Interviewer: The target is the lipopolysaccharide export system protein LptA from Psychromonas: MKKIKIGLISSALLFSLSAWALESDYVKPIHVSSISQHAKMKNNSITFVDDVLLTQGSIIIKADKLIVTRTAQPNHEQMLAKGNVATFYQTQEDGRPFNAQANSIHYDVAKSKITLTGNAQVKQLDSRINGAKIIYYLNTEELIVMSDKNNEKRVKTVFLPAQFEKNNNKPNSTKEK

The starting minibinder is: EEVEIDVEELVELIRERYADRRDDDLPDPVVVFPPQRDGRIRLTPSFIDRDGQIFELSFESESYAAVLRAALEEVRSEQ

In silico complex, binder last:
Amino acid sequence: MKKIKIGLISSALLFSLSAWALESDYVKPIHVSSISQHAKMKNNSITFVDDVLLTQGSIIIKADKLIVTRTAQPNHEQMLAKGNVATFYQTQEDGRPFNAQANSIHYDVAKSKITLTGNAQVKQLDSRINGAKIIYYLNTEELIVMSDKNNEKRVKTVFLPAQFEKNNNKPNSTKEK
Amino acid sequence: EEVEIDVEELVELIRERYADRRDDDLPDPVVVFPPQRDGRIRLTPSFIDRDGQIFELSFESESYAAVLRAALEEVRSEQ
Repeated sequence: MKKIKIGLISSALLFSLSAWALESDYVKPIHVSSISQHAKMKNNSITFVDDVLLTQGSIIIKADKLIVTRTAQPNHEQMLAKGNVATFYQTQEDGRPFNAQANSIHYDVAKSKITLTGNAQVKQLDSRINGAKIIYYLNTEELIVMSDKNNEKRVKTVFLPAQFEKNNNKPNSTKEK
Repeated sequence: EEVEIDVEELVELIRERYADRRDDDLPDPVVVFPPQRDGRIRLTPSFIDRDGQIFELSFESESYAAVLRAALEEVRSEQ
């Protein structure tokens, strides 16, 4: 009997509108599937295990494990995908494929922010970009790549000016030479 | 022909090139690719200088390989 699985795929029929939907991937429903899952009520989390597939519009995340932590507010989930390696794919608004991989992919749904750590790599067209930590903003398609040294100074806390913190899709920084 | 870009190399060169503006206790330089503009790739490496101001370079080209190459050439040159 395959009717149960077909009923869960009813949202897939919306893919016929995918061309114009690429501009709004991060506002589309998130679907997750895996071989097994379990909930931890005290942590307000759900762990998906084995052959994990997350989709959101054209976004595809594949991993061995995905931990979803919910808050009281909708669309404020924290998602942590892990694998050796976990992968991220998106068709960007200009139609170009965007591929990334890392041991850990963190998705902050409220901020539309993807953070890649551990063997982090982005591939787009003719380029392969490596870094210790890579941040990708789904709403602006901005990419920030960081070195290992930024993680070595954890004990020396430095308060950054507000305009330097681009985690919440800042308007702009001024251009410098 | 796929081009591999090592951001650690670019960041290391920025540390050396602008050592007199930097404070080792402040965050390391970051490499930013802002939103594309008219299909052009933008690259703006930046750091907080020792006066607390944002120092930012700016490059733009038709490909990631070209924009990174321009940035590497700039930071390798002696001023």

Every structure and outcome here is a computed estimate, not a measurement.

For the first round, predict what the binder mutations Leu26 to Asp and Val30 to Ile do to target engagement.

Designer: Engagement is predicted to be far weaker, so the starting design stays. Val30, on the binder's second strand, rests against the target's Met146, while Leu26 sits in a loop with no lasting partner. The variant cannot be placed reliably on the target, so contacts cannot show which mutation is responsible.

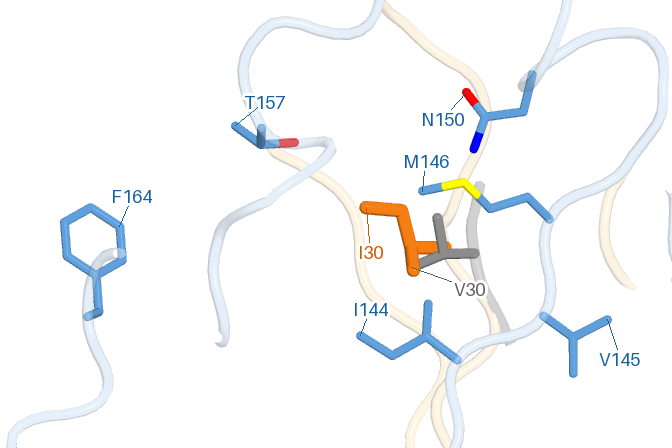
Val30 to Ile near the target's Ile144, Val145 and Met146, with the old side chain gray, the new one orange and target residues blue. Only one of the repeated predictions is pictured each time, with dashes for its possible hydrogen bonds; the text goes by what most predictions agree on, which may be fewer bonds.

Interviewer: How's binding affected by Phe33 to Leu with Arg37 to Met?

Designer: It isn't, really, in the prediction, and neither is kept. Phe33, on the second strand, lies against the target's Ile129, Leu143 and Val145. The smaller leucine loses Val145 but retains the others and the backbone hydrogen bond to Leu143, which may be enough. Loop position 37 has no steady contact either way.

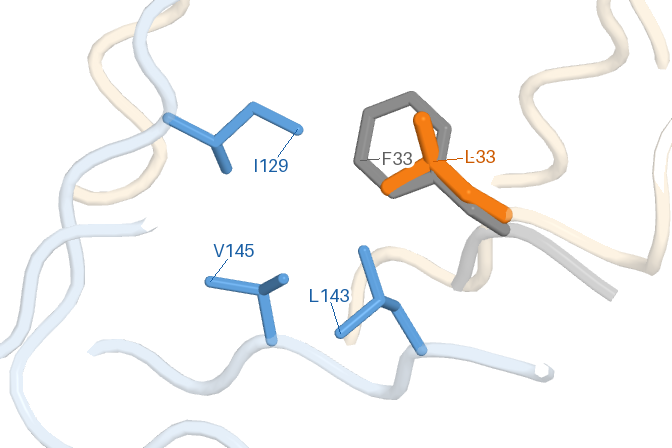
Phe33 to Leu beside the target's Ile129, Leu143 and Val145.

Interviewer: How does the thermodynamic favorability of binding respond to Ile5 to Leu, Pro27 to Gln and Gln36 to Leu?

Designer: It is predicted to go down, so all are dropped. Ile5, on the first strand, pairs its backbone with the target's Arg128 and Asn130 and leans on Ile129. Pro27 grazes the target's Asn150, and Gln36 hydrogen bonds to its Arg96. The variant has no dependable pose, leaving the cause open.

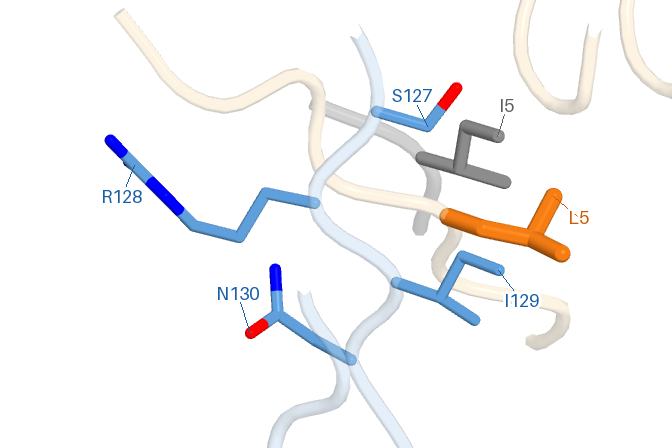
Ile5 to Leu, with the variant laid onto the earlier pose, beside the target's Arg128, Ile129 and Asn130.

Interviewer: Should Asp28 to Asn with Pro34 to Arg be considered a downgrade?

Designer: No, a predicted upgrade, and both carry forward. Pro34, on the second strand, only brushes the target's Glu142, whereas arginine lies against it and forms a salt bridge. In the loop, Asn28 trades the aspartate's contacts with the target's Ser147, Lys149 and Asn150 for Asn151. The charge pair is a plausible cause, but the mutations come together and the pose also moves.

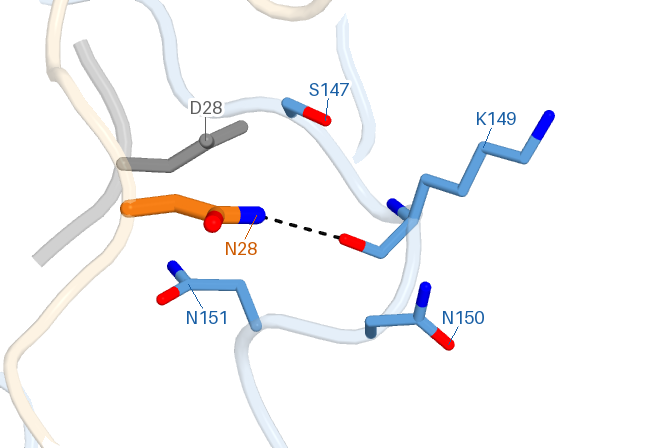
Asp28 to Asn among the target's Ser147, Lys149, Asn150 and Asn151.

Interviewer: Predict the consequence of Thr44 to Ile for engagement.

Designer: Stronger engagement is expected, making this the best design so far. Neither side chain at this third-strand position holds a contact with the target. Elsewhere, the binder's Val30 gains the target's Ile144, and Asn28 gains its Asn150. Isoleucine favors strands and may steady the binder's sheet, an indirect effect I can only infer.

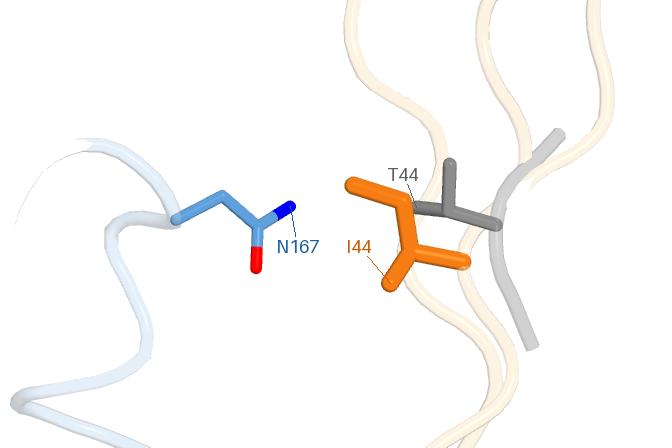
Thr44 to Ile with the target's Asn167.

Interviewer: How's binding affected by Glu2 to Gln, Glu8 to Tyr, Tyr18 to Asn and Leu26 to Ile?

Designer: Very negatively, by prediction, and none stays. Loop position 2 loses its salt bridge to the target's Arg128. On the first helix, Glu8 hydrogen bonds to the backbone of the target's Asp148; the bulky tyrosine sits against Ser147 and Asp148 without that bond. Binder positions 18 and 26 make little or no contact, though they could matter to the fold.

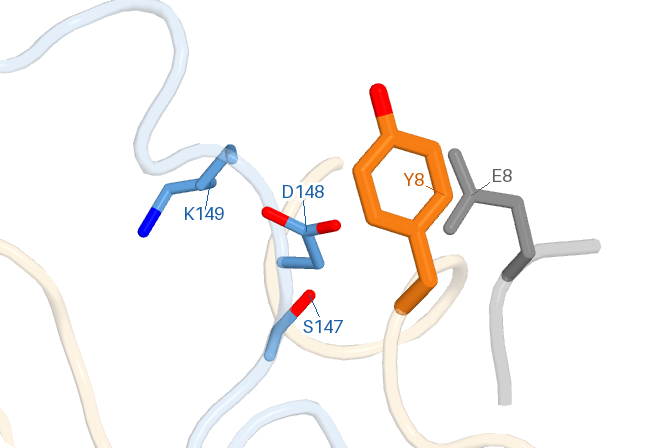
Glu8 to Tyr beside the target's Ser147, Asp148 and Lys149.

Interviewer: What happens to the favorability of binding with Glu2 to Ile, Asp6 to His and Val32 to Thr?

Designer: The computed favorability goes up, and all three are kept. Ile2 gives up the salt bridge but lies against the target's Lys123, Asp126 and Arg128, probably using the carbon stretches of those side chains. His6, in a loop, reaches the target's Asn130, where aspartate has no steady partner. Thr32, on the second strand, keeps valine's contacts with the target's Glu142 and Ile144. Broader packing may explain the shared gain.

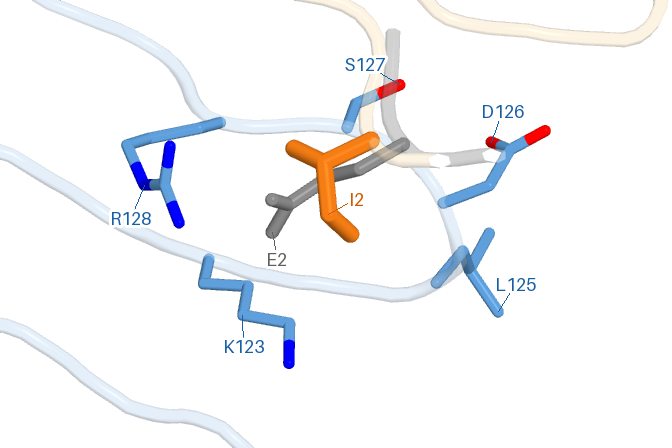
Glu2 to Ile beside the target's Lys123, Asp126 and Arg128.

Interviewer: Is Arg22 to Tyr a downgrade from the best design so far?

Designer: No, it is modelled as essentially a lateral move, and is not adopted this round. The pose shifts, but neither loop side chain settles on the target.

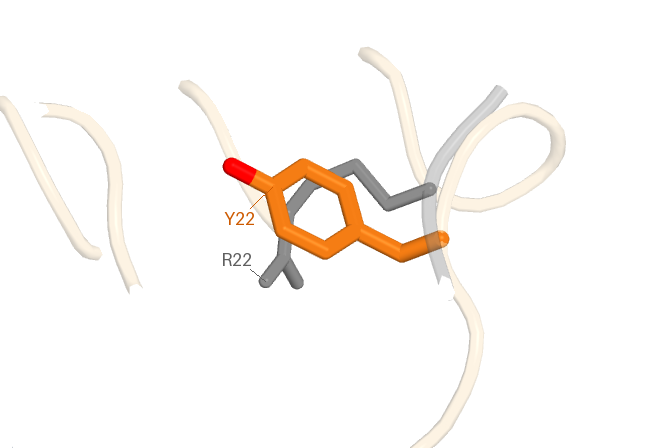
Arg22 to Tyr, with the old binder laid onto the new pose and no target residue near enough to draw.

Interviewer: What do you predict for engagement with Arg15 to Lys, Arg22 to Tyr, Leu26 to Ala and Val30 to Ala?

Designer: Stronger engagement is predicted, and all four carry forward. In a shifted pose, the target's Lys149 hydrogen bonds to the binder's Tyr22 and the backbones of Asp24 and Ala26. The binder's Asn28 adds bonds to the target's Ser147 and Asp148 backbone. Ala30 only skims the target's Ile144 and Met146, where valine rests, and helix position 15 stays unengaged. Since Tyr22 alone changes little, the smaller alanines may be letting the loop settle.

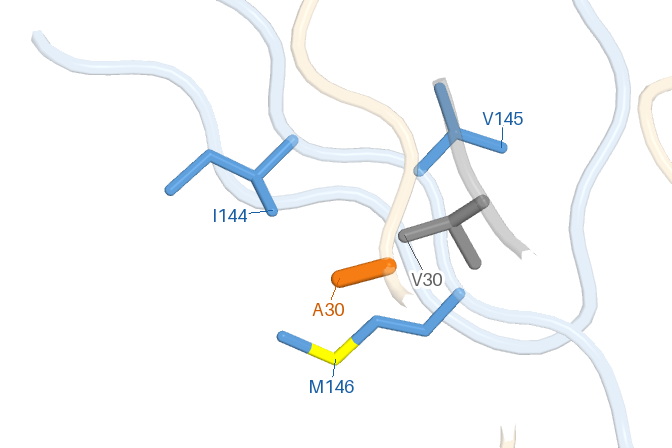
Val30 to Ala opposite the target's Ile144, Val145 and Met146.

Interviewer: How's binding affected by Ile2 to Glu, His6 to Asp, Asn28 to Asp and Val31 to Ile?

Designer: Negatively, in the prediction, so they are set aside. Glu2 forms salt bridges with the target's Lys123 and Arg128 but leaves Asp126. Binder position 6 loses the target's Asn130, Asp28 lacks the bond to its Asp148, and Tyr22 releases its Lys149. Ile31 keeps the backbone pairing with the target's Val145. The added salt bridges apparently do not offset the losses.

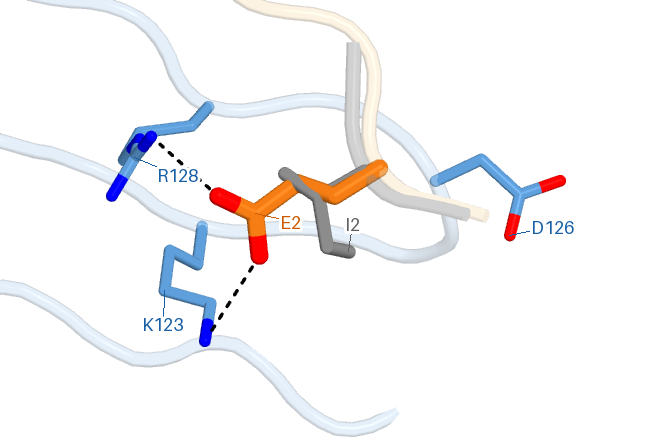
Ile2 to Glu by the target's Lys123, Asp126 and Arg128, with the old binder laid onto the new pose.

Interviewer: How does binding favorability change with Glu8 to Ala, Ala26 to Ser, Pro35 to Ile and Tyr64 to Phe?

Designer: It is predicted to fall sharply, and none is kept. Tyr64, on the second helix, hydrogen bonds to the target's Gln124 while covering Ser127, Ile129 and Leu143. Phenylalanine lacks the hydroxyl and loses both that bond and Leu143. Ala8 scarcely reaches the target's Ser147, Ser26 loses the bond to its Lys149, and Ile35 sits more loosely than proline on its Glu141. Any of these could contribute.

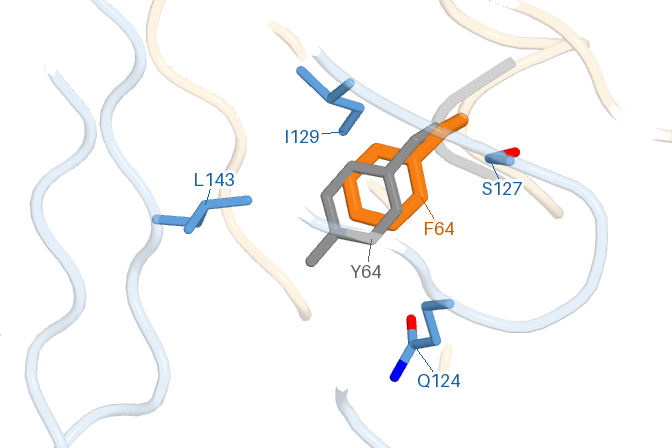
Tyr64 to Phe by the target's Gln124, Ser127, Ile129 and Leu143, with the old binder laid onto the new pose.

Interviewer: Would His6 to Asn, Asp24 to Pro and Arg34 to Leu count as a downgrade?

Designer: Yes, a predicted downgrade, so they are dropped. Leu34 still touches the target's Glu142 but cannot pair with its charge. Asn6 swaps packing for a hydrogen bond at the target's Asn130, and Pro24 preserves the backbone bond to its Lys149. The missing salt bridge is a likely cause, though it is not isolated.

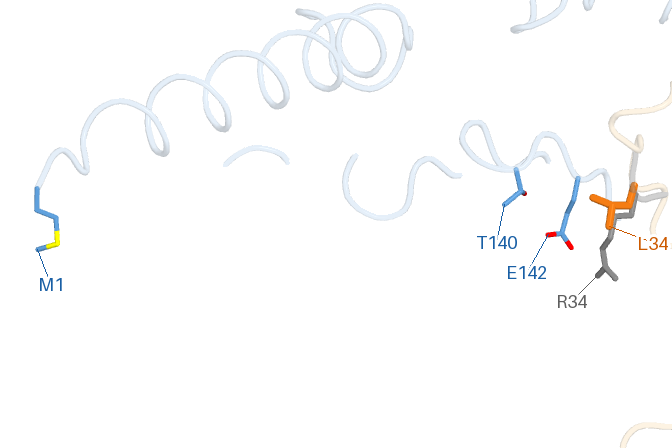
Arg34 to Leu near the target's Thr140 and Glu142.

Interviewer: Predict the effect of Arg37 to Tyr on engagement.

Designer: No real change is expected, and arginine stays. Like methionine earlier, tyrosine finds no lasting target partner from this loop.

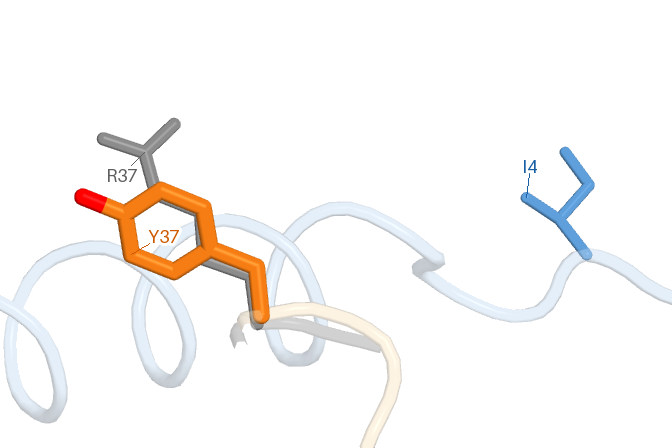
Arg37 to Tyr with the target's Ile4.

Interviewer: How's binding affected by Asp23 to Gln?

Designer: Hardly at all, as modelled, and aspartate stays. This loop residue only grazes the target's Lys149, so glutamine presumably gives up little by losing touch.

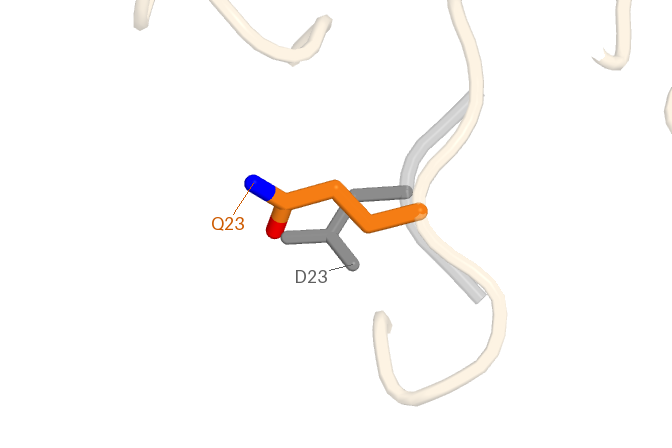
Asp23 to Gln, with the old binder laid onto the new pose and no target residue close enough to show.

Interviewer: How is thermodynamic favorability affected by Glu8 to Asn, Asp25 to Glu, Phe33 to Tyr and Ile44 to Thr?

Designer: It goes down in the prediction, and none carries forward. The shorter Asn8 hardly reaches the target's Ser147, and loop position 25 loses a faint contact with its Lys149. Tyr33 meets the target's Leu143 and Val145 as phenylalanine does. Thr44 has no steady contact, but it reverses an earlier gain, which may contribute.

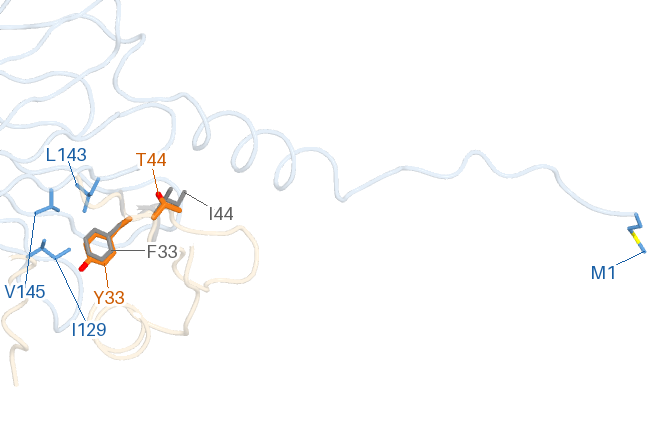
Phe33 to Tyr and Ile44 to Thr with the target's Ile129, Leu143 and Val145.

Interviewer: Should we consider Thr32 to Glu a downgrade?

Designer: Yes, a computed downgrade, so threonine stays. Glutamate still rests on the target's Ile144 but brings a negative charge close to Glu142. Repulsion is the likely reason, since neutral valine and threonine both sit against that residue.

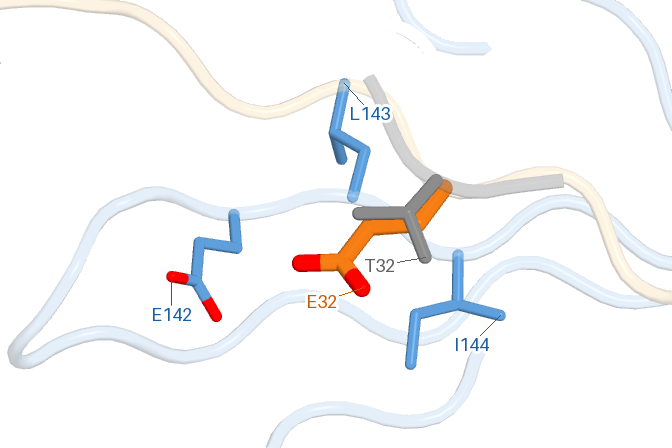
Thr32 to Glu opposite the target's Glu142, Leu143 and Ile144.

Interviewer: Predict the consequence of Glu8 to Gln and Arg34 to Phe for engagement.

Designer: Far weaker engagement is predicted, and neither is kept. Phe34, like leucine, touches the target's Glu142 without a salt bridge. Gln8 gains a hydrogen bond to the target's Ser147, while the binder's Asn28 loses its bond to the target's Asp148 backbone. Losing arginine again looks costly, although position 8 may share the blame.

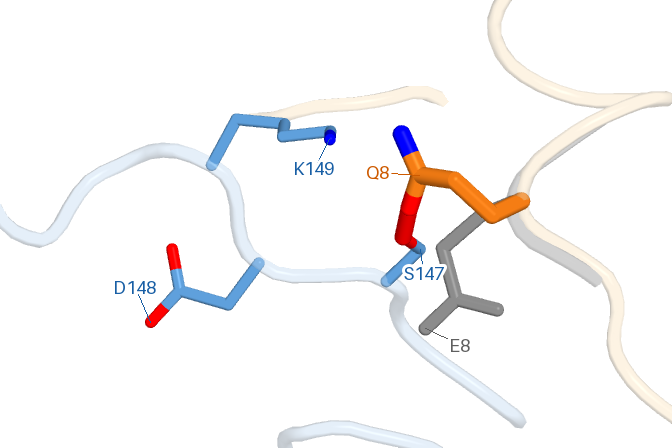
Glu8 to Gln by the target's Ser147, Asp148 and Lys149, with the old binder laid onto the new pose.

Interviewer: Which design is best overall?

Designer: The one from round nine, which has a confidently modelled interface and is predicted to bind far better than the start. It carries Ile2, His6, Lys15, Tyr22, Ala26, Asn28, Ala30, Thr32, Arg34 and Ile44: EIVEIHVEELVELIKERYADRYDDDAPNPAVTFRPQRDGRIRLIPSFIDRDGQIFELSFESESYAAVLRAALEEVRSEQ

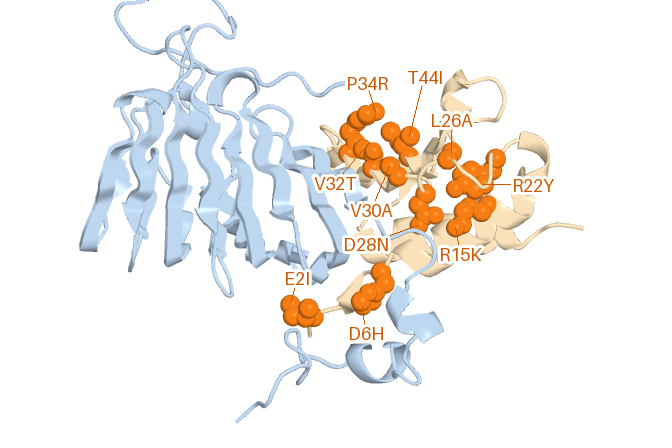
The whole final complex, with the target pale blue, the binder pale orange and side chains that differ from the start as orange spheres.

Interviewer: What does this target want from a binder?

Designer: The predictions favor backbone pairing along two stretches: binder positions 3 and 5 with the target's Asp126, Arg128 and Asn130, and positions 31 and 33 with its Val145 and Leu143. Position 33 suits a hydrophobic side chain such as phenylalanine or leucine. Around the target's Glu142, they favor a positive arginine at binder position 34 and a small neutral residue at 32.

They also favor the binder's Ile2 and His6 for packing, Tyr64 for its ring and hydroxyl, and Ile44 away from the interface. Facing the target's Ser147 to Lys149, they prefer a binder loop that hydrogen bonds through Tyr22, Asn28 and its backbone, with alanines at 26 and 30.

The clearest thing to avoid is an acid at binder position 32. Replacing Arg34, Glu8 or Tyr64 also looks risky, though that evidence comes only from combined mutations, and extra salt bridges do not by themselves ensure better predicted binding.